The target was a bacterial arsenate reductase.

Target sequence: MGLKIYHNPRCSKSRQALVILTEAGVDFDIVEYLKTGLSIGELEDLATKIGGDVRAMMRAGEGIYKELQLENESDDTALIKAMAENPILLERPLVSDGKMALVCRPPELAERFFD

Starting nanobody, numbered sequentially along the chain: QVQLQESGGGLVQAGGSLRLSCAASGNIFSHSPFGWYRQAPGKERELVASIYSGGYTYYADSVKGRFTISRDNAKNTVYLQMNSLKPEDTAVYYCAARLIRVTDLGIVRVGPYIYWGQGTQVTVSS

This is the structural model for those sequences.
Amino acid sequence: MGLKIYHNPRCSKSRQALVILTEAGVDFDIVEYLKTGLSIGELEDLATKIGGDVRAMMRAGEGIYKELQLENESDDTALIKAMAENPILLERPLVSDGKMALVCRPPELAERFFD
Amino acid sequence: QVQLQESGGGLVQAGGSLRLSCAASGNIFSHSPFGWYRQAPGKERELVASIYSGGYTYYADSVKGRFTISRDNAKNTVYLQMNSLKPEDTAVYYCAARLIRVTDLGIVRVGPYIYWGQGTQVTVSS
Repeated sequence: MGLKIYHNPRCSKSRQALVILTEAGVDFDIVEYLKTGLSIGELEDLATKIGGDVRAMMRAGEGIYKELQLENESDDTALIKAMAENPILLERPLVSDGKMALVCRPPELAERFFD
Repeated sequence: QVQLQESGGGLVQAGGSLRLSCAASGNIFSHSPFGWYRQAPGKERELVASIYSGGYTYYADSVKGRFTISRDNAKNTVYLQMNSLKPEDTAVYYCAARLIRVTDLGIVRVGPYIYWGQGTQVTVSS
């Protein structure tokens, strides 16, 4: 699986990470996940690559996170399902390759995927 | 194959303005990222401004508020409007592009090559 950025163009940190990857001269895919959606399988793959902690790739400050009471949810499968149904819950920018995924906050963490 | 040709450079007094153009030929796509870079004598080439799909832009801190990047997709041309020019802006300016492919699912695949123009000299006198 190749290099990908899960990108929200309205987010300044996501735009900064995009600049970093663009200037690196490497192949990568731009996934505007709010437009394409996120499948269960894709989210499970990201959860594995980020180190198994689903919450590390979630935006806990979103209204839907509180509405669904996800802070109290103990089932990772339920968290993944909530993210598939509400893609805004994905923390961005998220960069992944065949081995790992990383929430690039600050955006300079994207540099770990090249060099 | 992509070819990029810069124009619009020249000599200008400090405080003046110039508009650089980068005409693209070949299979440049309207969503392709374009950037303007500059290289002053004895210095490394640096990114000045870039423009991306959807029209959002990035500027180096040294040029924010003075330079504006824009794109005319009908003419396959990218512009750099440079206002309030300073002697420190003296450099050879290069445009650069990446090729992209948009998949059926809407994912944008960015190719590995950076395509460069030949450069245009900008000289700002005091």

All structures and outcomes described here were computed, and none was measured in an experiment.

## Mutant 1: P112A

P112A ranked better than the starting design and became the template. In the binder's CDR3, Pro112 had rested against the target's loop residue Asp27. Alanine kept that contact, added one with Val26 and formed a backbone hydrogen bond to Asp27. Proline has no amide hydrogen to donate, so its removal plausibly let the main chain pair with the target. Elsewhere, framework Tyr37 gained packing and a hydrogen bond with the target's Glu23, while binder Ile114 lost touch with target Gly25.

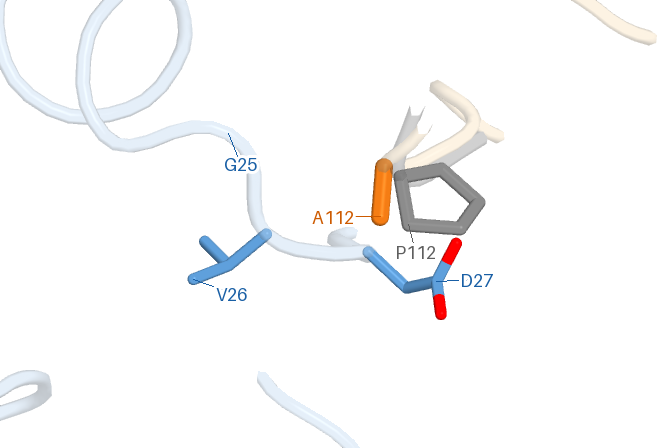
P112A beside target Gly25, Val26 and Asp27, with the old side chain in gray, the new one in orange and target residues in blue. Each close-up shows one of several predicted models, with close polar atoms joined by dashes; only those that persist from model to model count as bonds in the text.

## Mutant 2: R98L

R98L was predicted to be strongly deleterious. Arg98, in CDR3, had hydrogen-bonded to the backbone of the target's Thr22 and Val26 and lain against Thr22 and Gly25, where a helix gives way to a loop. With leucine, the complex could not be modelled reliably. A hydrocarbon side chain cannot donate hydrogen bonds to backbone carbonyls, which probably cost the binder an anchor.

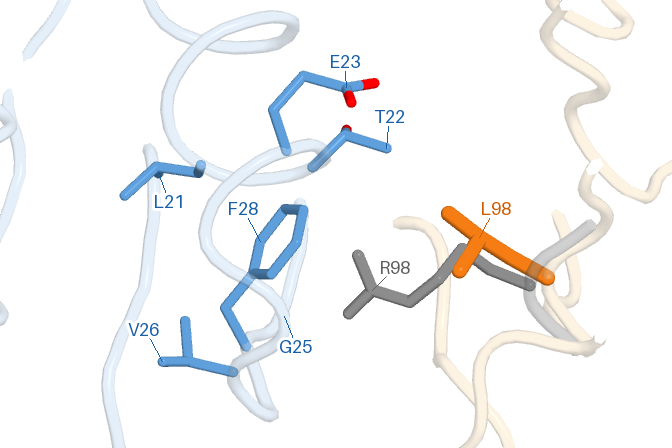
R98L superimposed on the template's pose, near target Leu21, Thr22, Glu23, Gly25, Val26 and Phe28.

## Mutant 3: G111R

G111R ranked level with the template and was not kept. Gly111 of CDR3 had only grazed the target's Val26 and Asp27, and arginine did no more, forming no salt bridge despite the nearby acid. The binder's Ala112 also stopped packing against Asp27.

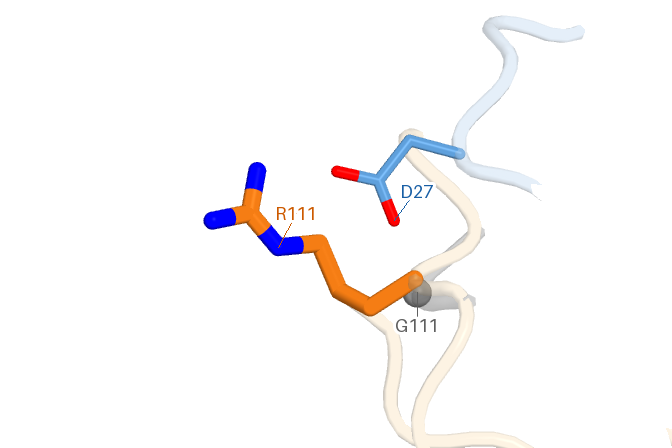
G111R with target Asp27.

## Mutant 4: V110W

V110W was expected to reduce affinity sharply. Val110 of CDR3 had paired its backbone with the target's strand residue Phe28, while its side chain sat against Phe28 and Ile30. The tryptophan mutant had no dependable pose. The indole was probably too large for this hydrophobic spot, and crowding there could also have prevented the backbone pairing.

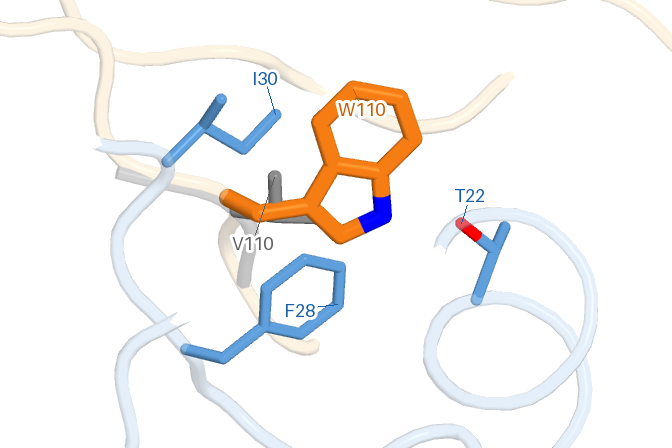
V110W among target Thr22, Phe28 and Ile30.

## Mutant 5: R109H + A112F

The CDR3 pair R109H + A112F ranked worse than the template. Arg109 had formed a salt bridge with the target's Asp29. Histidine, shorter and mostly uncharged, instead hydrogen-bonded to Asp27 and Asp29 and leaned on Asp27. Phe112 retained alanine's contacts with Val26 and Asp27, including the backbone hydrogen bond. Loss of the charge pair was a plausible cause, although neither change was tested alone.

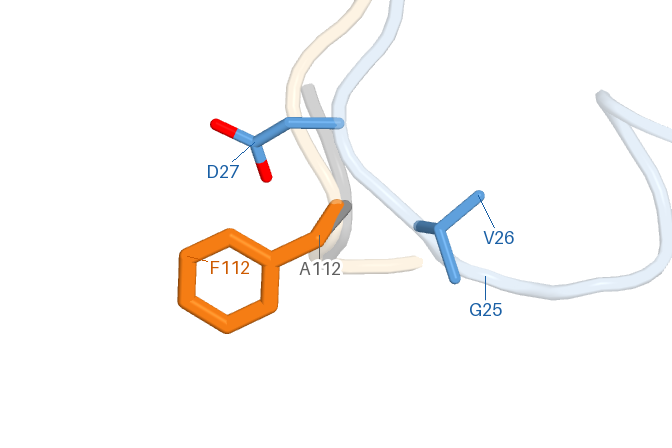
The A112F change beside target Gly25, Val26 and Asp27.

## Mutant 6: R98G

R98G ranked far below the template. Glycine removed the whole side chain that had reached the backbone of the target's Thr22 and Val26, and no convincing complex emerged. Together with leucine, this suggested that the trouble lay in losing arginine's interactions rather than in a clash from its replacement.

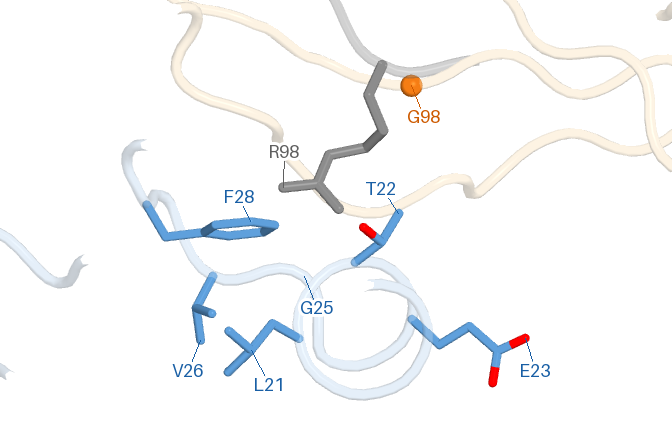
R98G near target Leu21, Thr22, Glu23, Gly25, Val26 and Phe28.

## Mutant 7: R98Q

A large drop in affinity was predicted for R98Q. Glutamine made only glancing contact with the target's Thr22 and reproduced none of arginine's hydrogen bonds. The bond between binder Tyr37 and target Glu23 disappeared too. Polarity alone was apparently insufficient, and the site seemed to need arginine's reach and charged guanidinium group.

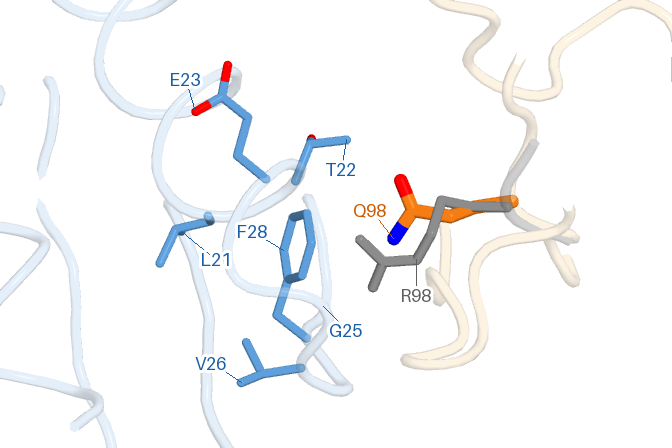
R98Q with target Leu21, Thr22, Glu23, Gly25, Val26 and Phe28.

## Mutant 8: P33I + Y56F

P33I + Y56F was predicted to be beneficial, and both changes entered the template. In CDR1, Ile33 only brushed the target's Thr22, as proline had. In CDR2, Tyr56 had packed against Arg15 of the target helix, and phenylalanine extended that contact to Val19. The binder's Tyr52 also gained a hydrogen bond to Thr22. A ring without a hydroxyl may have settled more easily against the nonpolar valine, but the gain could not be assigned to either change.

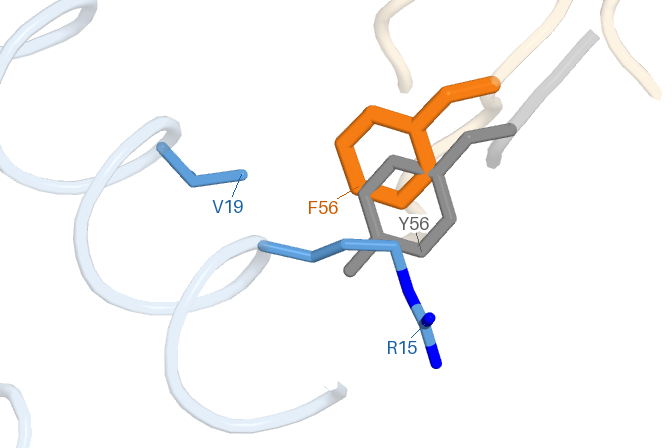
The Y56F change with target Arg15 and Val19.

## Mutant 9: I33Y

I33Y ranked much worse. Tyrosine packed against the target's Thr22, which isoleucine had hardly reached, but the binder's Tyr52 lost both its packing and its hydrogen bond there. Binder Phe56 also traded target Arg15 for Pro9. The bulky ring seemed to have displaced a better-placed neighbour, disturbing how CDR2 met the helix.

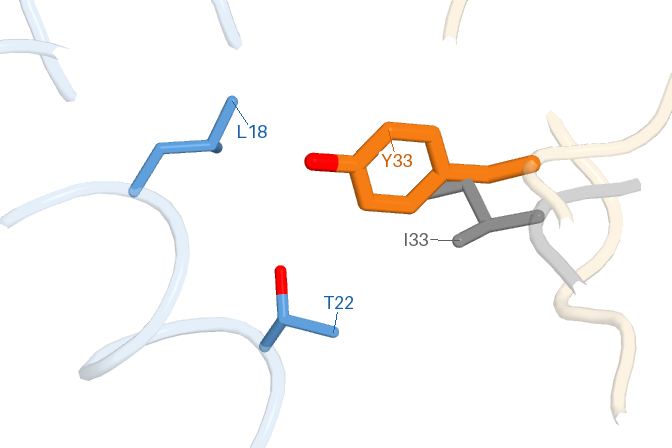
I33Y beside target Leu18 and Thr22.

## Mutant 10: R109L + G111K

The combination R109L + G111K was expected to reduce affinity greatly. Leu109 still touched the target's Asp29 but could not form a salt bridge, and Lys111 merely skimmed Asp27. Packing was also lost between binder Tyr52 and target Thr22, Phe56 and Val19, and Ala112 and Asp27. Since arginine had been tolerated at position 111, the missing charge at 109 was the likelier cause, though this mutant did not separate them.

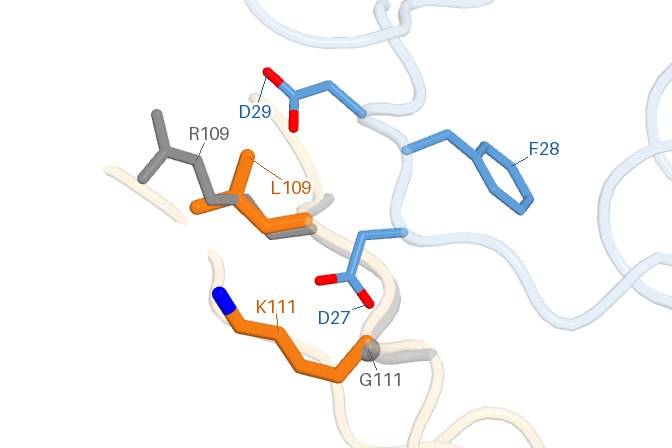
R109L + G111K with target Asp27, Phe28 and Asp29.

## Mutant 11: G111P

G111P was expected to enhance affinity and was carried into the template. Like glycine, proline lay at the fringe of the target's Val26 and Asp27, so the contacts did not explain the gain. One possibility was that its ring stiffened CDR3 in a shape suited to the target strand.

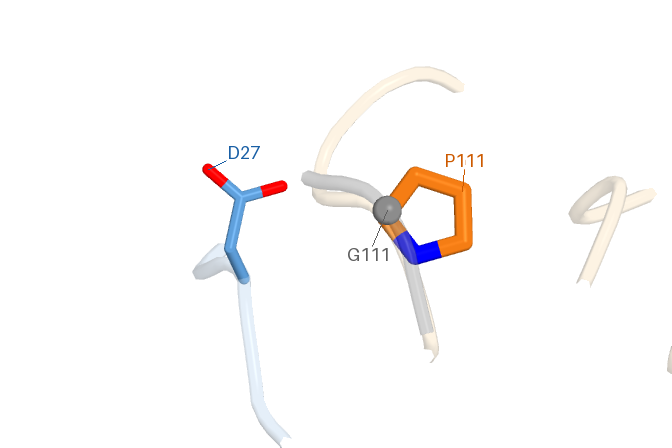
G111P with target Asp27.

## Mutant 12: R98Q + V108P

R98Q + V108P ranked far worse, and no trustworthy pose was found. In this template, Arg98 had packed against the target's Thr22 and hydrogen-bonded to its backbone. Val108, also in CDR3, had lain against target Ile30 and paired with it backbone to backbone, an arrangement that proline tends to disrupt. R98Q had already been very deleterious in the predictions by itself, so the cost of V108P remained unknown.

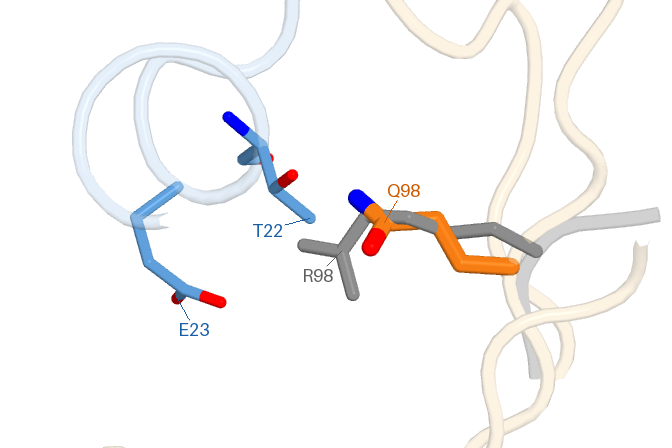
The R98Q change superimposed on the template's pose, near target Thr22 and Glu23.

## Mutant 13: Y58N

Y58N was predicted to be neutral, and the template kept its tyrosine. This CDR2 residue had rested on Val19 of the target helix, and the smaller, polar asparagine held the same contact. An aromatic ring therefore seemed dispensable here.

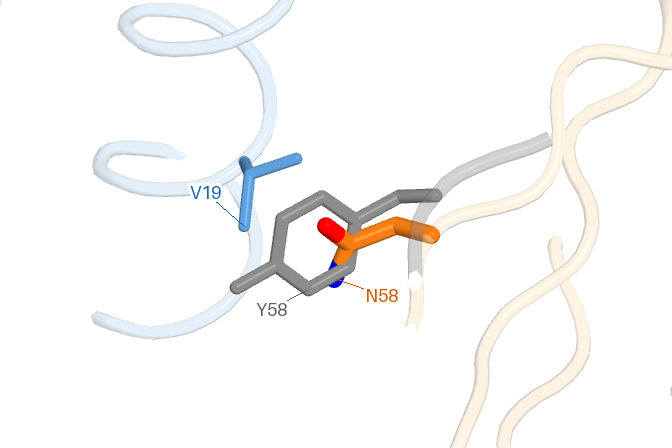
Y58N with target Val19.

## Mutant 14: Y52L + R109L

For Y52L + R109L, the predicted effect was severely deleterious, and the binder could not be placed with confidence. Tyr52 of CDR2 had covered the target's Leu18 and Thr22 and hydrogen-bonded to Thr22, while Arg109 had made the salt bridge with target Asp29. Leucine side chains could supply neither polar interaction. The holds on helix and strand were probably weakened together, in unknown proportions.

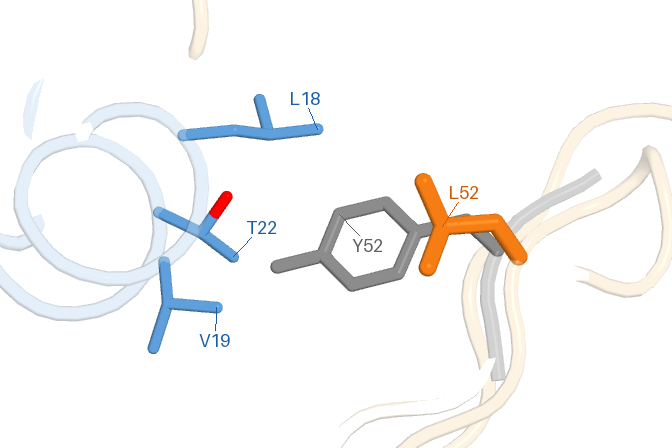
The Y52L change superimposed on the template's pose, near target Leu18, Val19 and Thr22.

## Mutant 15: G106H

G106H ranked about the same as the template and was not adopted. Glycine and histidine at this CDR3 position both made only marginal contact with the target's Thr36. The site appeared to lie at the rim of the interface, with room for a ring but little for it to grip.

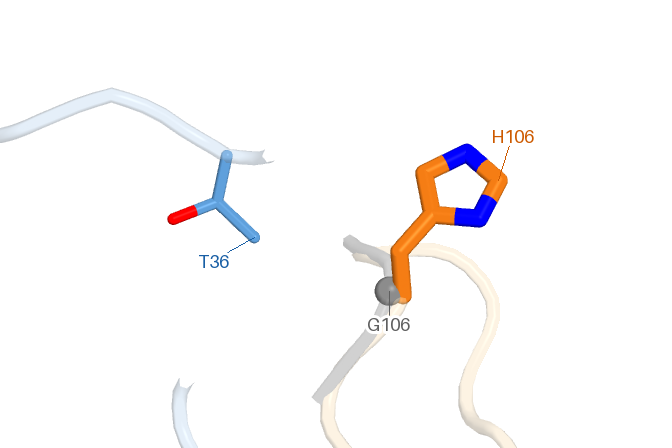
G106H with target Thr36.

## Final design and what the predictions favored

The best design was mutant 11, carrying P33I + Y56F + G111P + P112A. It ranked far better than the starting nanobody, and its interface was predicted with confidence.

Final sequence: QVQLQESGGGLVQAGGSLRLSCAASGNIFSHSIFGWYRQAPGKERELVASIYSGGFTYYADSVKGRFTISRDNAKNTVYLQMNSLKPEDTAVYYCAARLIRVTDLGIVRVPAYIYWGQGTQVTVSS

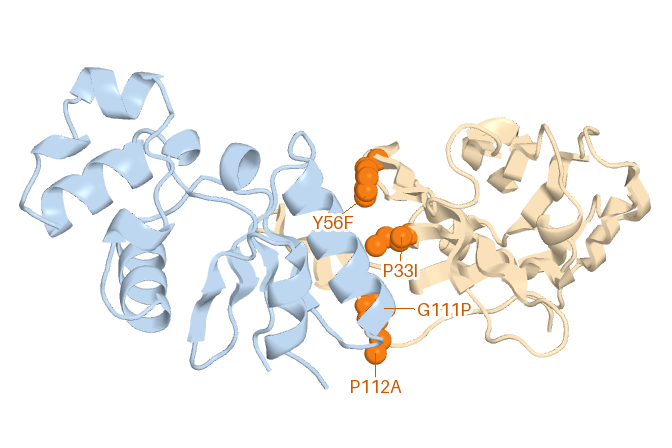
The whole final complex, with the target in pale blue, the binder in pale orange and side chains that differ from the start as orange spheres.

Along the target's strand and the loop before it, the predictions favored a CDR3 whose main chain could pair with the target: Val108 with Ile30, Val110 with Phe28 and Ala112 with Asp27. Compact hydrophobic side chains suited this stretch, with binder Ile107 resting on target Asp29 and Val31. Proline was favored at binder position 111 but not at 112. Arginine was preferred at 109, opposite target Asp29, although its replacements were only tested alongside other changes.

On the target's helix, the clearest requirement was binder Arg98, reaching the backbone of Thr22. The favored arrangement also placed binder Tyr52 against Leu18 and Thr22, Phe56 against Arg15 and Val19, and framework Tyr37 and Leu47 against Glu23. Binder positions 58 and 106 tolerated the changes tried. The predictions argued against replacing Arg98, giving up the salt bridge at 109, or putting a large aromatic side chain at binder position 33 or 110.